# Mutating a nanobody against a bacterial SnoaL-like protein

The site on this bacterial SnoaL-like domain-containing protein posed a problem of mixed chemistry. Its largely helical surface set small hydrophobic patches among aspartates, glutamates and amides, so a binder had to cover the nonpolar parts without stranding the polar groups beside them. All structures and effects described here are structural-model predictions, plausible but unverified.

Target sequence: MSMENQKDITLQFNEAITNQDIDGLAVLMTDDHVFIDSANTEFRGKDKALQAWQGFFEAFPEYKNVFDQVEAKTDTVVILGHSICPSNKELDGPAIWTAKVEGDKLAEWRVYEDTSENRKKLGIAG

Starting nanobody: QVQLQESGGGLVQAGGSLRLSCAVSGSISSLLNVGWYRQAPGKQREFVASIYSTGRTLYRDSVKGRFTISRDNAKNTVYLQMNSLKPEDTAVYYCNARLPPSSRTRGGERYWGQGTQVTVSS

This is the structural model for those sequences.
Amino acid sequence: MSMENQKDITLQFNEAITNQDIDGLAVLMTDDHVFIDSANTEFRGKDKALQAWQGFFEAFPEYKNVFDQVEAKTDTVVILGHSICPSNKELDGPAIWTAKVEGDKLAEWRVYEDTSENRKKLGIAG
Amino acid sequence: QVQLQESGGGLVQAGGSLRLSCAVSGSISSLLNVGWYRQAPGKQREFVASIYSTGRTLYRDSVKGRFTISRDNAKNTVYLQMNSLKPEDTAVYYCNARLPPSSRTRGGERYWGQGTQVTVSS
């Protein structure tokens, strides 16, 4: 799996999130896809992950992710950036994401709070 | 208010090509995304392709490599070039557009065209 391919799939996934494109997300997920939010809640399986995204888009229709740095490592893409969500301060600010790609699809999408502990855990400078 | 007008459907032999157009009555640059969906008789409507405001595109697996979505912002038109058509591509094809949500409307609005029939004969 090339690092460029992993980045491209991750960027496609983020574009689908920003566009609230449930059908696009479904195309980009493996059947056993897992979504893990910043509270470590796991949504295992494509159908459960899509239901979670559907509810999230309905609750926060202005939500966007901005990727500032995207770095592919051996089996994980690590993303530094921030989210924009004026209606909810908890979703409006710095964040870290990781993605695990299998073939041309995402097997895992995970969100972390941008803390020094999480940066150290994920091998991020600063 | 956004209105979508599809054109370019018709009857074509397997292996042939068609180009669908979706004319947008408003500014295409104000839309979140534009996409194509299709529905065959007795089946659920299914996603075919999307093009986002950034220019990124996304395709259903079964059409990837055969279909190409594109847009012309100056003409406010989105295209679906369909090559190597197969009988299983037979369906009514719908253009779909999504407006960005606003602080006063929690969900973005989706608009659909009337559909254009594509029939692929063997």
């Amino acid at each position: 799996m090339s690092m460029e391919n992993q980045k491209d799939i991750t960027l496609q996934f983020n574009e689908a999130i920003t566009n609230q494109d449930i059908d696009g997300l479904a195309v980009l997920m493996t059947d056993d896809h897992v979504f893990i939010d910043s509270a470590n809640t796991e949504f295992r399986g494509k159908d459960k992950a899509l239901q979670a995204w559907q509810g999230f888009f309905e609750a926060f229709p202005e939500y966007k992710n901005v990727f500032d740095q995207v770095e592919a490592k051996t089996d994980t893409v690590v993303i530094l950036g921030h989210s924009i969500c004026p209606s909810n301060k908890e979703l409006d600010g710095p964040a870290i994401w990781t993605a695990k790609v299998e073939g041309d699809k995402l097997a895992e999408w995970r969100v972390y709070e941008d803390t020094s502990e999480n940066r150290k855990k994920l091998g991020i400078a600063g | 208010q956004v209105q979508l007008q599809e054109s370019g459907g018709g009857l074509v032999q397997a292996g042939g090509s068609l180009r669908l157009s979706c004319a947008v009555s408003g500014s295409i640059s104000s839309l979140l995304n534009v996409g194509w969906y299709r529905q065959a008789p007795g089946k659920q409507r299914e996603f075919v392709a999307s093009i986002y405001s950034t220019g990124r595109t996304l395709y259903r697996d079964s059409v990837k490599g055969r279909f190409t979505i594109s847009r012309d912002n100056a003409k406010n038109t989105v295209y679906l070039q369909m090559n190597s058509l197969k009988p299983e591509d037979t369906a009514v094809y719908y253009c779909n557009a999504r407006l960005p949500p606003s602080s006063r409307t929690r969900g973005g609005e989706r608009y659909w065209g009337q559909g254009t029939q594509v029939t692929v004969s063997s």

Numbering is sequential along each chain, with no antibody scheme applied. Mutations always refer to the binder.

At the start, the binder's CDR2 lay across the target's helices, with Tyr52 hydrogen-bonded to target Asp21. From the binder's framework, Tyr37 hydrogen-bonded to target Asp23, Phe47 packed on Asp23 and Val27, and Asp61 formed a salt bridge with Lys105. CDR3 reached target Pro61. Each variant was built on the running best, initially this design.

## Arg98Thr and Gly107Tyr

Against the running best, the Arg98Thr and Gly107Tyr variant was predicted to bind far more weakly. Both CDR3 residues had only grazed the target, Arg98 at Asn19 and Gln20, and Gly107 at Pro61. The variant had no reliable pose, which such faint contacts do not explain.

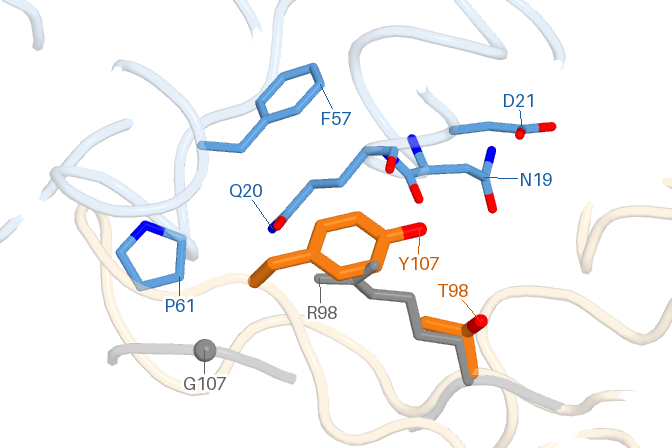
Arg98Thr and Gly107Tyr overlaid on the earlier pose near target Asn19, Gln20 and Pro61, with old side chains gray, new ones orange and target residues blue. These views use one predicted model apiece and draw its polar contacts as dashes; the description keeps to bonds found in a majority of the models.

## Leu58Ile and Arg106Pro

With Leu58Ile and Arg106Pro in place, the binder appeared to fall far short of the running best, with no settled pose. In CDR2, Leu58 had packed on target Gly24 and Leu28. In CDR3, Arg106 had lain against target Pro61 and hydrogen-bonded to the Ala59 backbone. Proline cannot donate that bond and may also have constrained the loop.

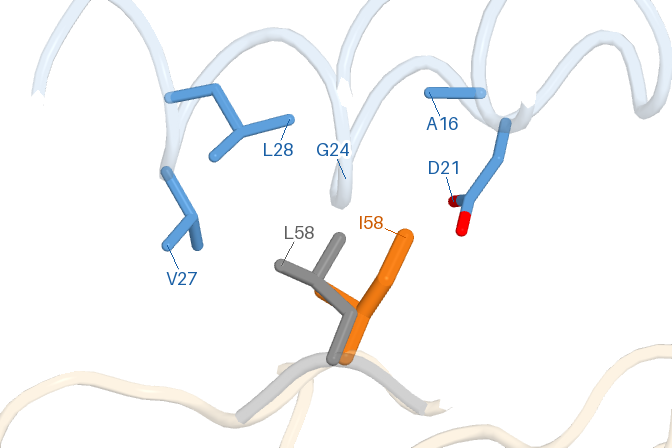
Leu58Ile overlaid on the earlier pose beside target Gly24, Val27 and Leu28.

## Leu32Phe and Tyr52Trp

Leu32Phe and Tyr52Trp sharply lowered predicted affinity, leaving the binding position uncertain. Leu32 in CDR1 had touched target Asn19, while Tyr52 had packed on Glu15, Ala16, Asn19 and Asp21. Two larger side chains may have crowded the space around Asn19, and tryptophan lacks the hydroxyl suited to bonding with Asp21.

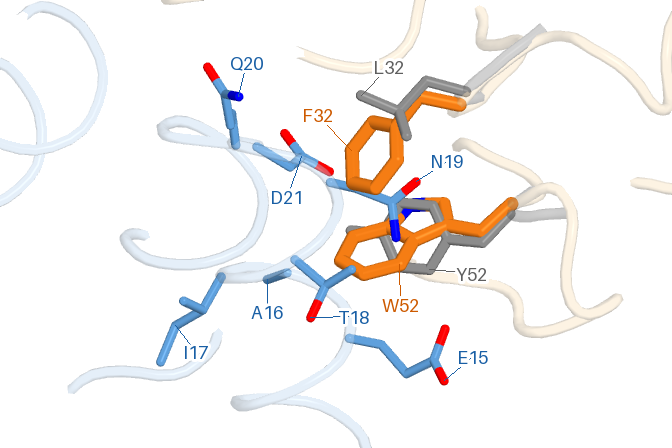
Leu32Phe and Tyr52Trp overlaid on the earlier pose near target Glu15, Asn19 and Asp21.

## Leu58Asn and Thr105Val

When Leu58Asn and Thr105Val were made, predicted binding went down steeply and no dependable pose emerged. Thr105 in CDR3 had made no steady contact, so suspicion fell mainly on position 58. A polar amide would be a poor cover for the nonpolar patch at target Gly24 and Leu28.

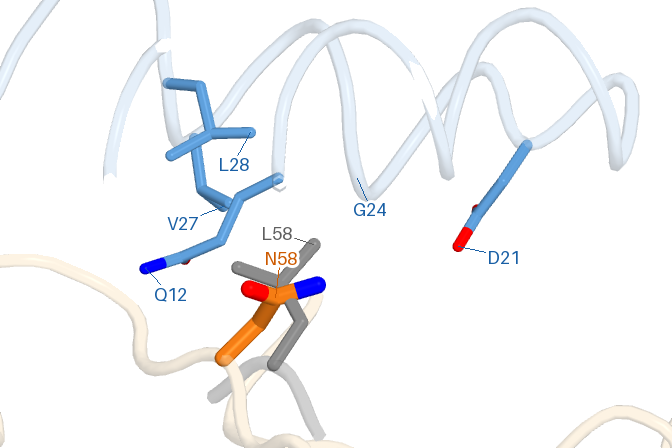
Leu58Asn with target Gln12, Gly24, Val27 and Leu28.

## Thr54Ser and Leu58Val

The Thr54Ser and Leu58Val variant was predicted to bind much more weakly than the running best and could not be placed with confidence. Thr54 in CDR2 had packed on and hydrogen-bonded to target Glu15. Serine keeps a hydroxyl but loses a methyl, and valine has less reach toward target Leu28, so both may have thinned the packing.

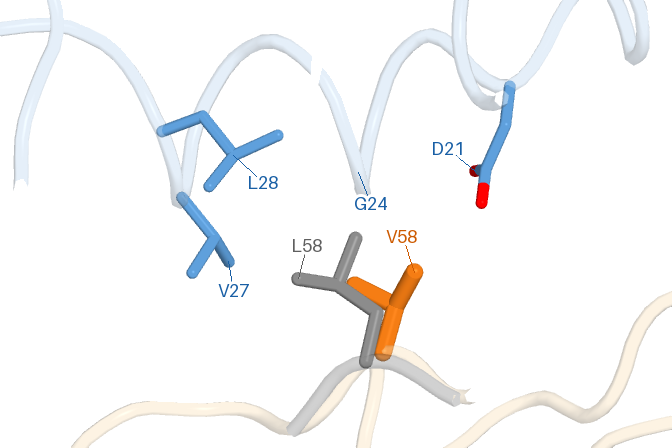
Leu58Val overlaid on the earlier pose beside target Gly24, Val27 and Leu28.

## Tyr52Arg and Arg98Pro

Carrying Tyr52Arg and Arg98Pro, the binder appeared to underperform the running best badly, and its pose was unresolved. Arginine might seem a natural partner for target Glu15 and Asp21, but a flexible chain may not reproduce the packing of tyrosine's ring. Proline could also have distorted the base of CDR3.

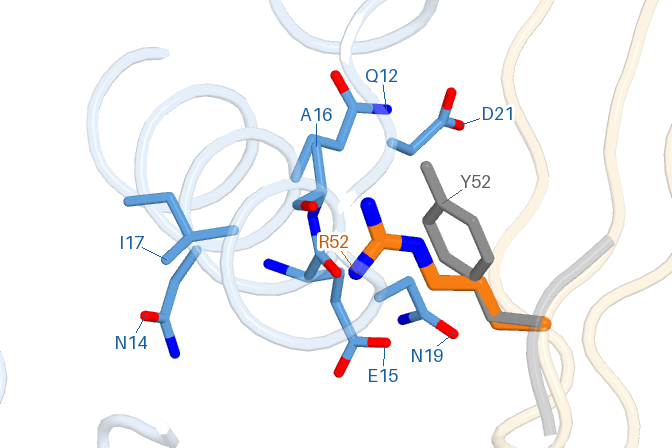
Tyr52Arg overlaid on the earlier pose among target Glu15, Ala16, Asn19 and Asp21.

## Tyr52His and Arg106Tyr

The effect of Tyr52His and Arg106Tyr was a large drop in predicted affinity, with no trustworthy pose. Histidine is aromatic and polar but shorter than tyrosine, and perhaps could not reach target Asp21. The second mutation removed the arginine that had bonded to the target's Ala59 backbone.

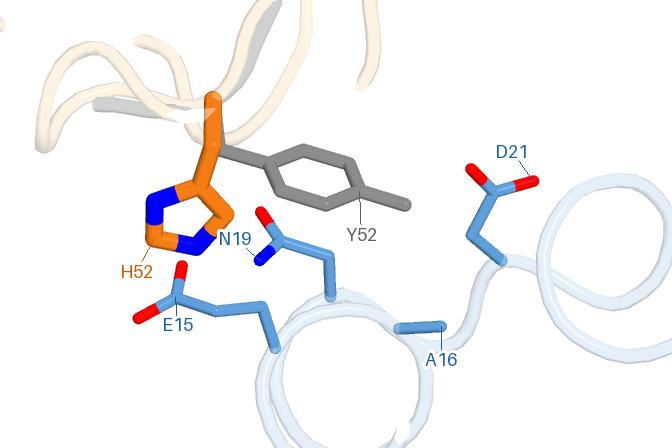
Tyr52His overlaid on the earlier pose among target Glu15, Ala16, Asn19 and Asp21.

## Tyr52Phe and Leu58Phe

Making Tyr52Phe and Leu58Phe sent predicted binding far down, and the complex was left undefined. Position 52 kept its ring but lost the hydroxyl, and presumably the bond to target Asp21. Position 58 gained bulk over target Gly24 and Leu28. This variant alone could not separate the two effects.

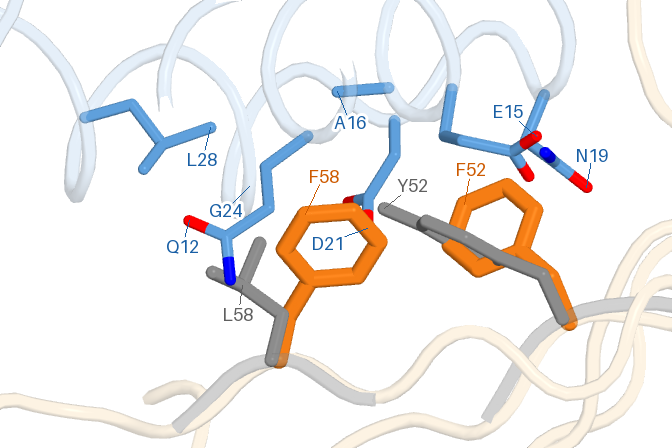
Tyr52Phe and Leu58Phe overlaid on the earlier pose near target Asp21, Gly24 and Leu28.

## Ser50Asp and Tyr52Pro

Compared with the running best, the Ser50Asp and Tyr52Pro variant was a far weaker predicted binder, lacking a credible pose. Ser50 in CDR2 had brushed target Asp21, so an aspartate there probably brought like charges together. Proline meanwhile removed the aromatic ring and its hydrogen-bonding hydroxyl.

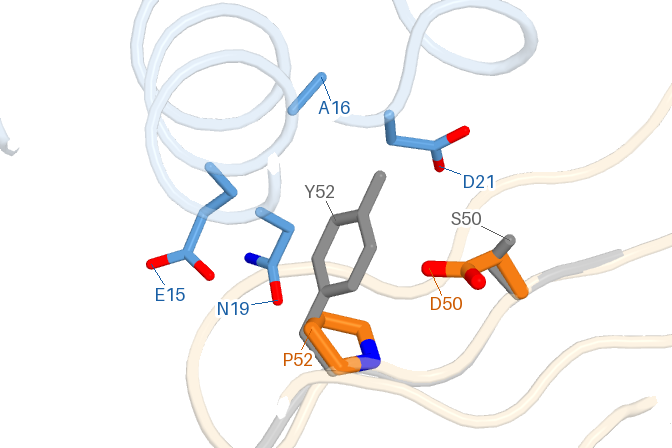
Ser50Asp and Tyr52Pro overlaid on the earlier pose near target Asn19 and Asp21.

## Tyr52Pro and Arg106Phe

With Tyr52Pro and Arg106Phe, the binder appeared to trail the running best by a wide margin, again without a clear pose. Neither new side chain can donate a hydrogen bond, so the links to target Asp21 and the Ala59 backbone were probably both forfeited. The starting design remained the running best.

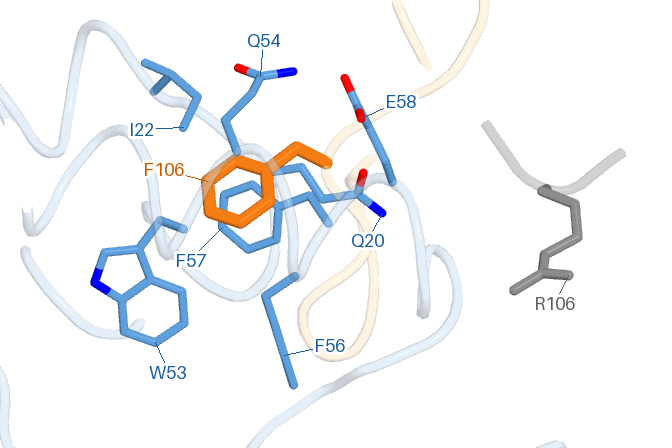
Arg106Phe overlaid on the earlier pose near target Gln20, Phe57 and Glu58.

## Leu32Asn and Arg56Met

Leu32Asn and Arg56Met raised predicted affinity. Asn32 packed on target Asn19 as leucine had, now setting one polar amide beside another. In CDR2, Arg56 had formed a salt bridge with target Asp8 and packed on Leu11 and Glu15, whereas Met56 lay against Gln12 and Glu15. Binder Tyr52 lost its contact with target Ala16.

The salt bridge was evidently dispensable, and methionine may have suited the aliphatic parts of the helix's side chains. Neither mutation was tested alone, and both were carried forward in the new running best.

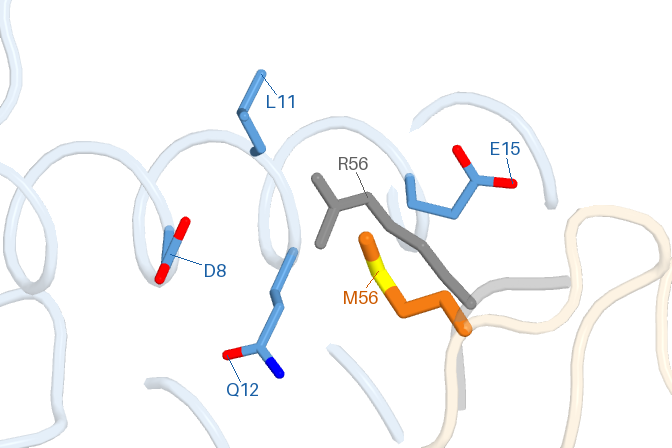
Arg56Met with target Asp8, Leu11, Gln12 and Glu15.

## Arg106Phe and Gly107Tyr

When Arg106Phe and Gly107Tyr were introduced, predicted binding fell heavily and no convincing pose remained. In the running best, Arg106 packed on target Pro61 without its earlier hydrogen bond, and Gly107 skimmed Gln20 and Pro61. Adjacent aromatics may have been too bulky, or the loop may have needed glycine's flexibility.

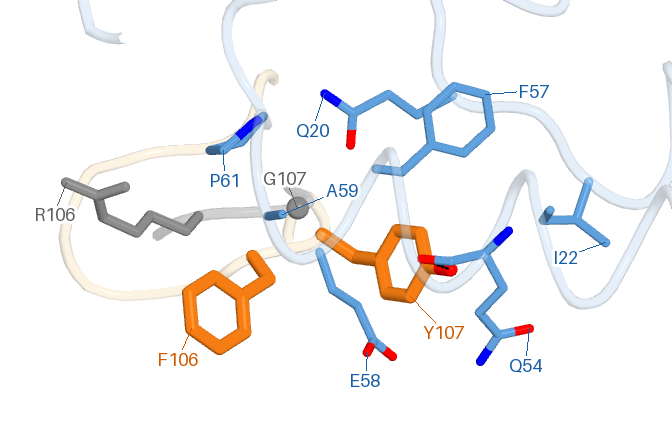
Arg106Phe and Gly107Tyr near target Gln20, Ala59 and Pro61.

## Ser50Ala and Tyr52Arg

Set against the running best, the Ser50Ala and Tyr52Arg variant was expected to bind far more weakly, with its placement in doubt. Ser50 had only light contact with target Asp21, making alanine a mild change. The likelier cost was losing Tyr52's packing on target Glu15, Asn19 and Asp21, along with its hydrogen bond.

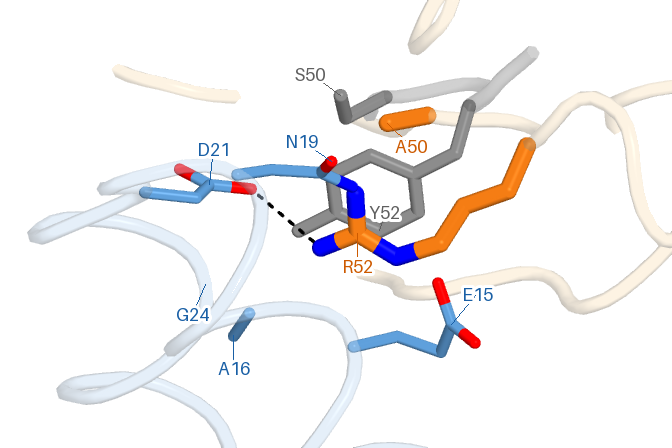
Ser50Ala and Tyr52Arg near target Glu15, Asn19 and Asp21.

## Tyr52Gln and Arg98Thr

With Tyr52Gln and Arg98Thr in place, the binder appeared much weaker than the running best and found no definite pose. Glutamine can donate a hydrogen bond but has no ring to pack. Arg98 had by now gained a bond to the backbone of target Gln20, which threonine was probably too short to keep.

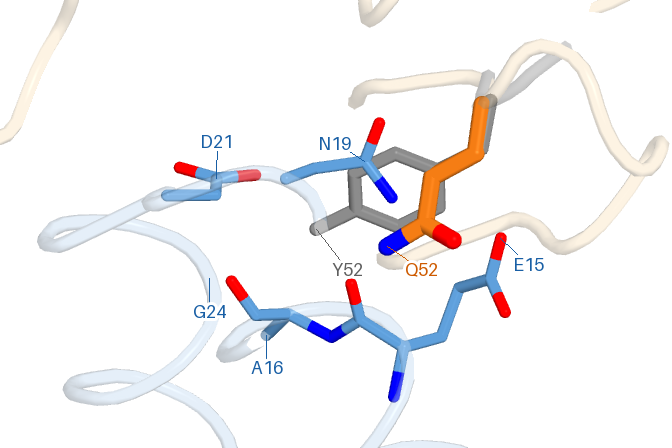
Tyr52Gln overlaid on the earlier pose among target Glu15, Asn19 and Asp21.

## Leu58Phe and Pro101Arg

Together, Leu58Phe and Pro101Arg increased predicted affinity. Phe58 kept leucine's contacts with target Gln12, Gly24 and Leu28 and added Ala16 and Val27. Glycine's lack of a side chain plausibly left room for the ring. In CDR3, Pro101 had touched only target Pro61, whereas Arg101 packed on Gln20, Pro61 and Glu62 and hydrogen-bonded to the backbones of Thr18 and Pro61. Binder Thr54 lost its packing and bond with target Glu15.

Either mutation could have driven the gain, and both were kept. The result also suggested that the earlier loss with Tyr52Phe and Leu58Phe owed more to position 52, although the background differed.

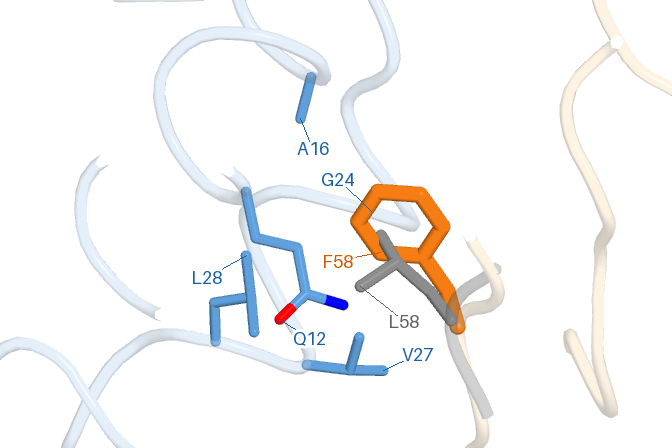
Leu58Phe with target Gln12, Ala16, Gly24, Val27 and Leu28.

## Tyr52His and Arg101Asp

Making Tyr52His and Arg101Asp drove predicted binding far down, leaving no reliable pose. Aspartate cannot replace arginine as a donor to the target's Thr18 and Pro61 backbones, and it may have been repelled by Glu62. Histidine again put the bond to target Asp21 at risk.

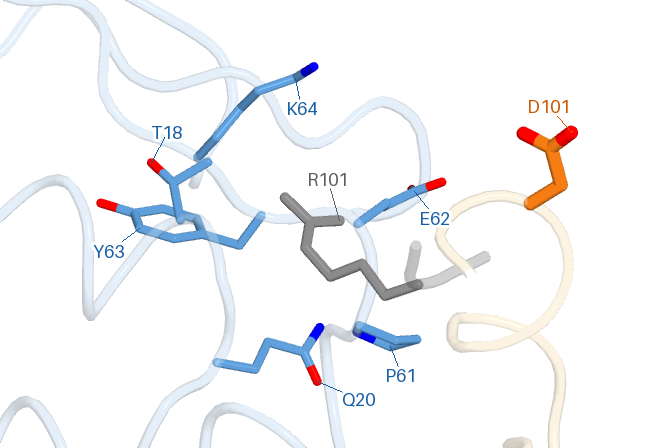
Arg101Asp overlaid on the earlier pose near target Thr18, Pro61 and Glu62.

## Arg98Tyr and Arg106Ile

The Arg98Tyr and Arg106Ile variant was predicted to bind far more weakly than the running best, and in a different pose. Position 98 exchanged its bond to the target's Gln20 backbone for packing on Ala59 and Phe60. Position 106 left target Pro61 for Phe35, Ala52, Trp53 and Phe56. These new hydrophobic contacts apparently did not compensate for the original arrangement.

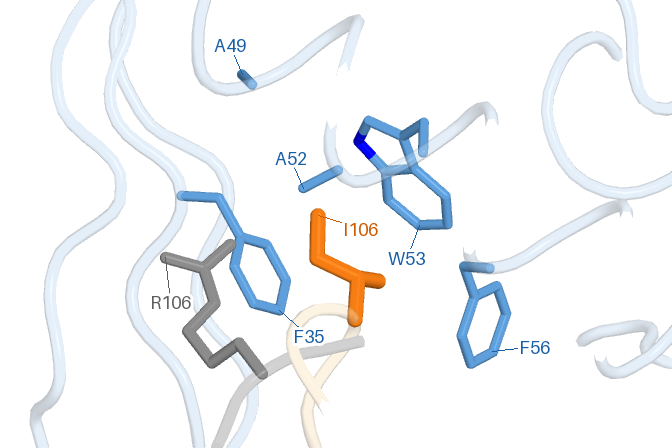
Arg106Ile with target Phe35, Ala52, Trp53 and Phe56, the old binder overlaid on the new pose.

## Asn33Ser and Gly108Ser

With Asn33Ser and Gly108Ser in place, the binder appeared to outbind the running best. Asn33 in CDR1 had grazed target Asp21, but Ser33 made no steady contact, nor did CDR3 position 108 before or after. Elsewhere, binder Arg110 gained a salt bridge with target Asp23. The serines may have acted indirectly by reshaping the loops, and both were retained.

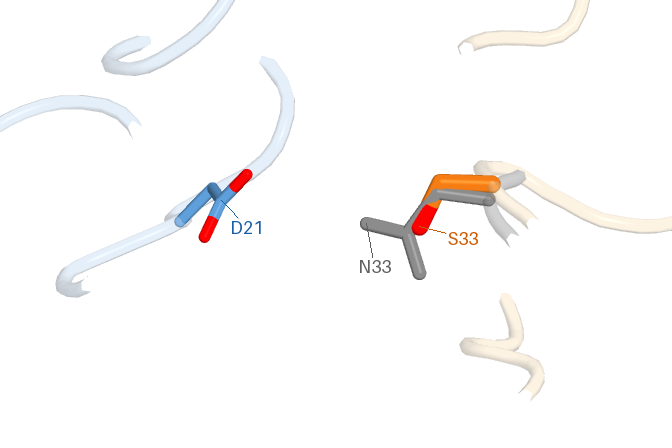
Asn33Ser beside target Asp21.

## What this target wants from a binder

The best design carried Leu32Asn, Asn33Ser, Arg56Met, Leu58Phe, Pro101Arg and Gly108Ser. It had a confidently modelled interface and was predicted to bind far better than the start.

Final sequence: QVQLQESGGGLVQAGGSLRLSCAVSGSISSLNSVGWYRQAPGKQREFVASIYSTGMTFYRDSVKGRFTISRDNAKNTVYLQMNSLKPEDTAVYYCNARLPRSSRTRGSERYWGQGTQVTVSS

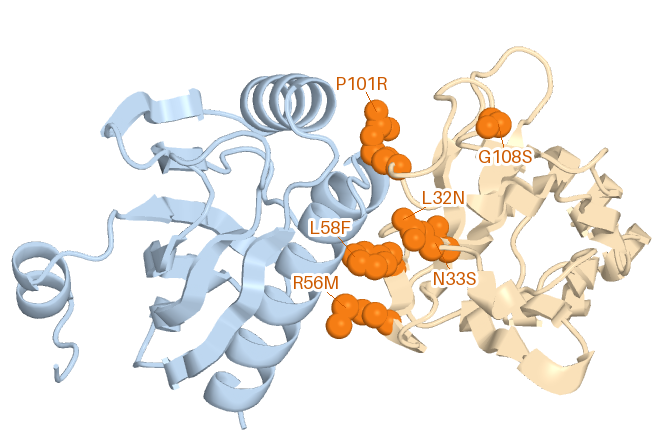
The final complex, with the target pale blue, the binder pale orange and side chains differing from the start as orange spheres.

The predictions favored tyrosine at binder position 52, packing on target Glu15, Ala16 and Asn19 and bonding to Asp21. Every variant that replaced it fared far worse, though each carried a second mutation. Nearby, they favored nonpolar cover: methionine at 56 along target Gln12 and Glu15, and phenylalanine at 58 over Ala16, Gly24, Val27 and Leu28. In CDR1, they favored small polar residues at 32 and 33.

In CDR3, they favored arginines. The binder's Arg98 bonded to the backbones of target Asn19 and Gln20, and Arg110 paired with Asp23. Arg101 ended up packing only on target Gln20, so its earlier hydrogen bonds deserve less weight. The framework contacts, never mutated, persisted: binder Tyr37 with target Asp23, Phe47 with Asp23 and Val27, and Asp61 with Lys105. The final model also paired binder Lys64 with target Asp104 and bonded the binder's Thr57 backbone to target Gln12.

With the caveat that every mutation came in a pair, the predictions argued against replacing the binder's Tyr52, Arg98 or Arg106. They also disfavored branched or polar substitutes for leucine at 58, tyrosine at 107, and aspartate at 50 or 101, close to the target's own carboxylates.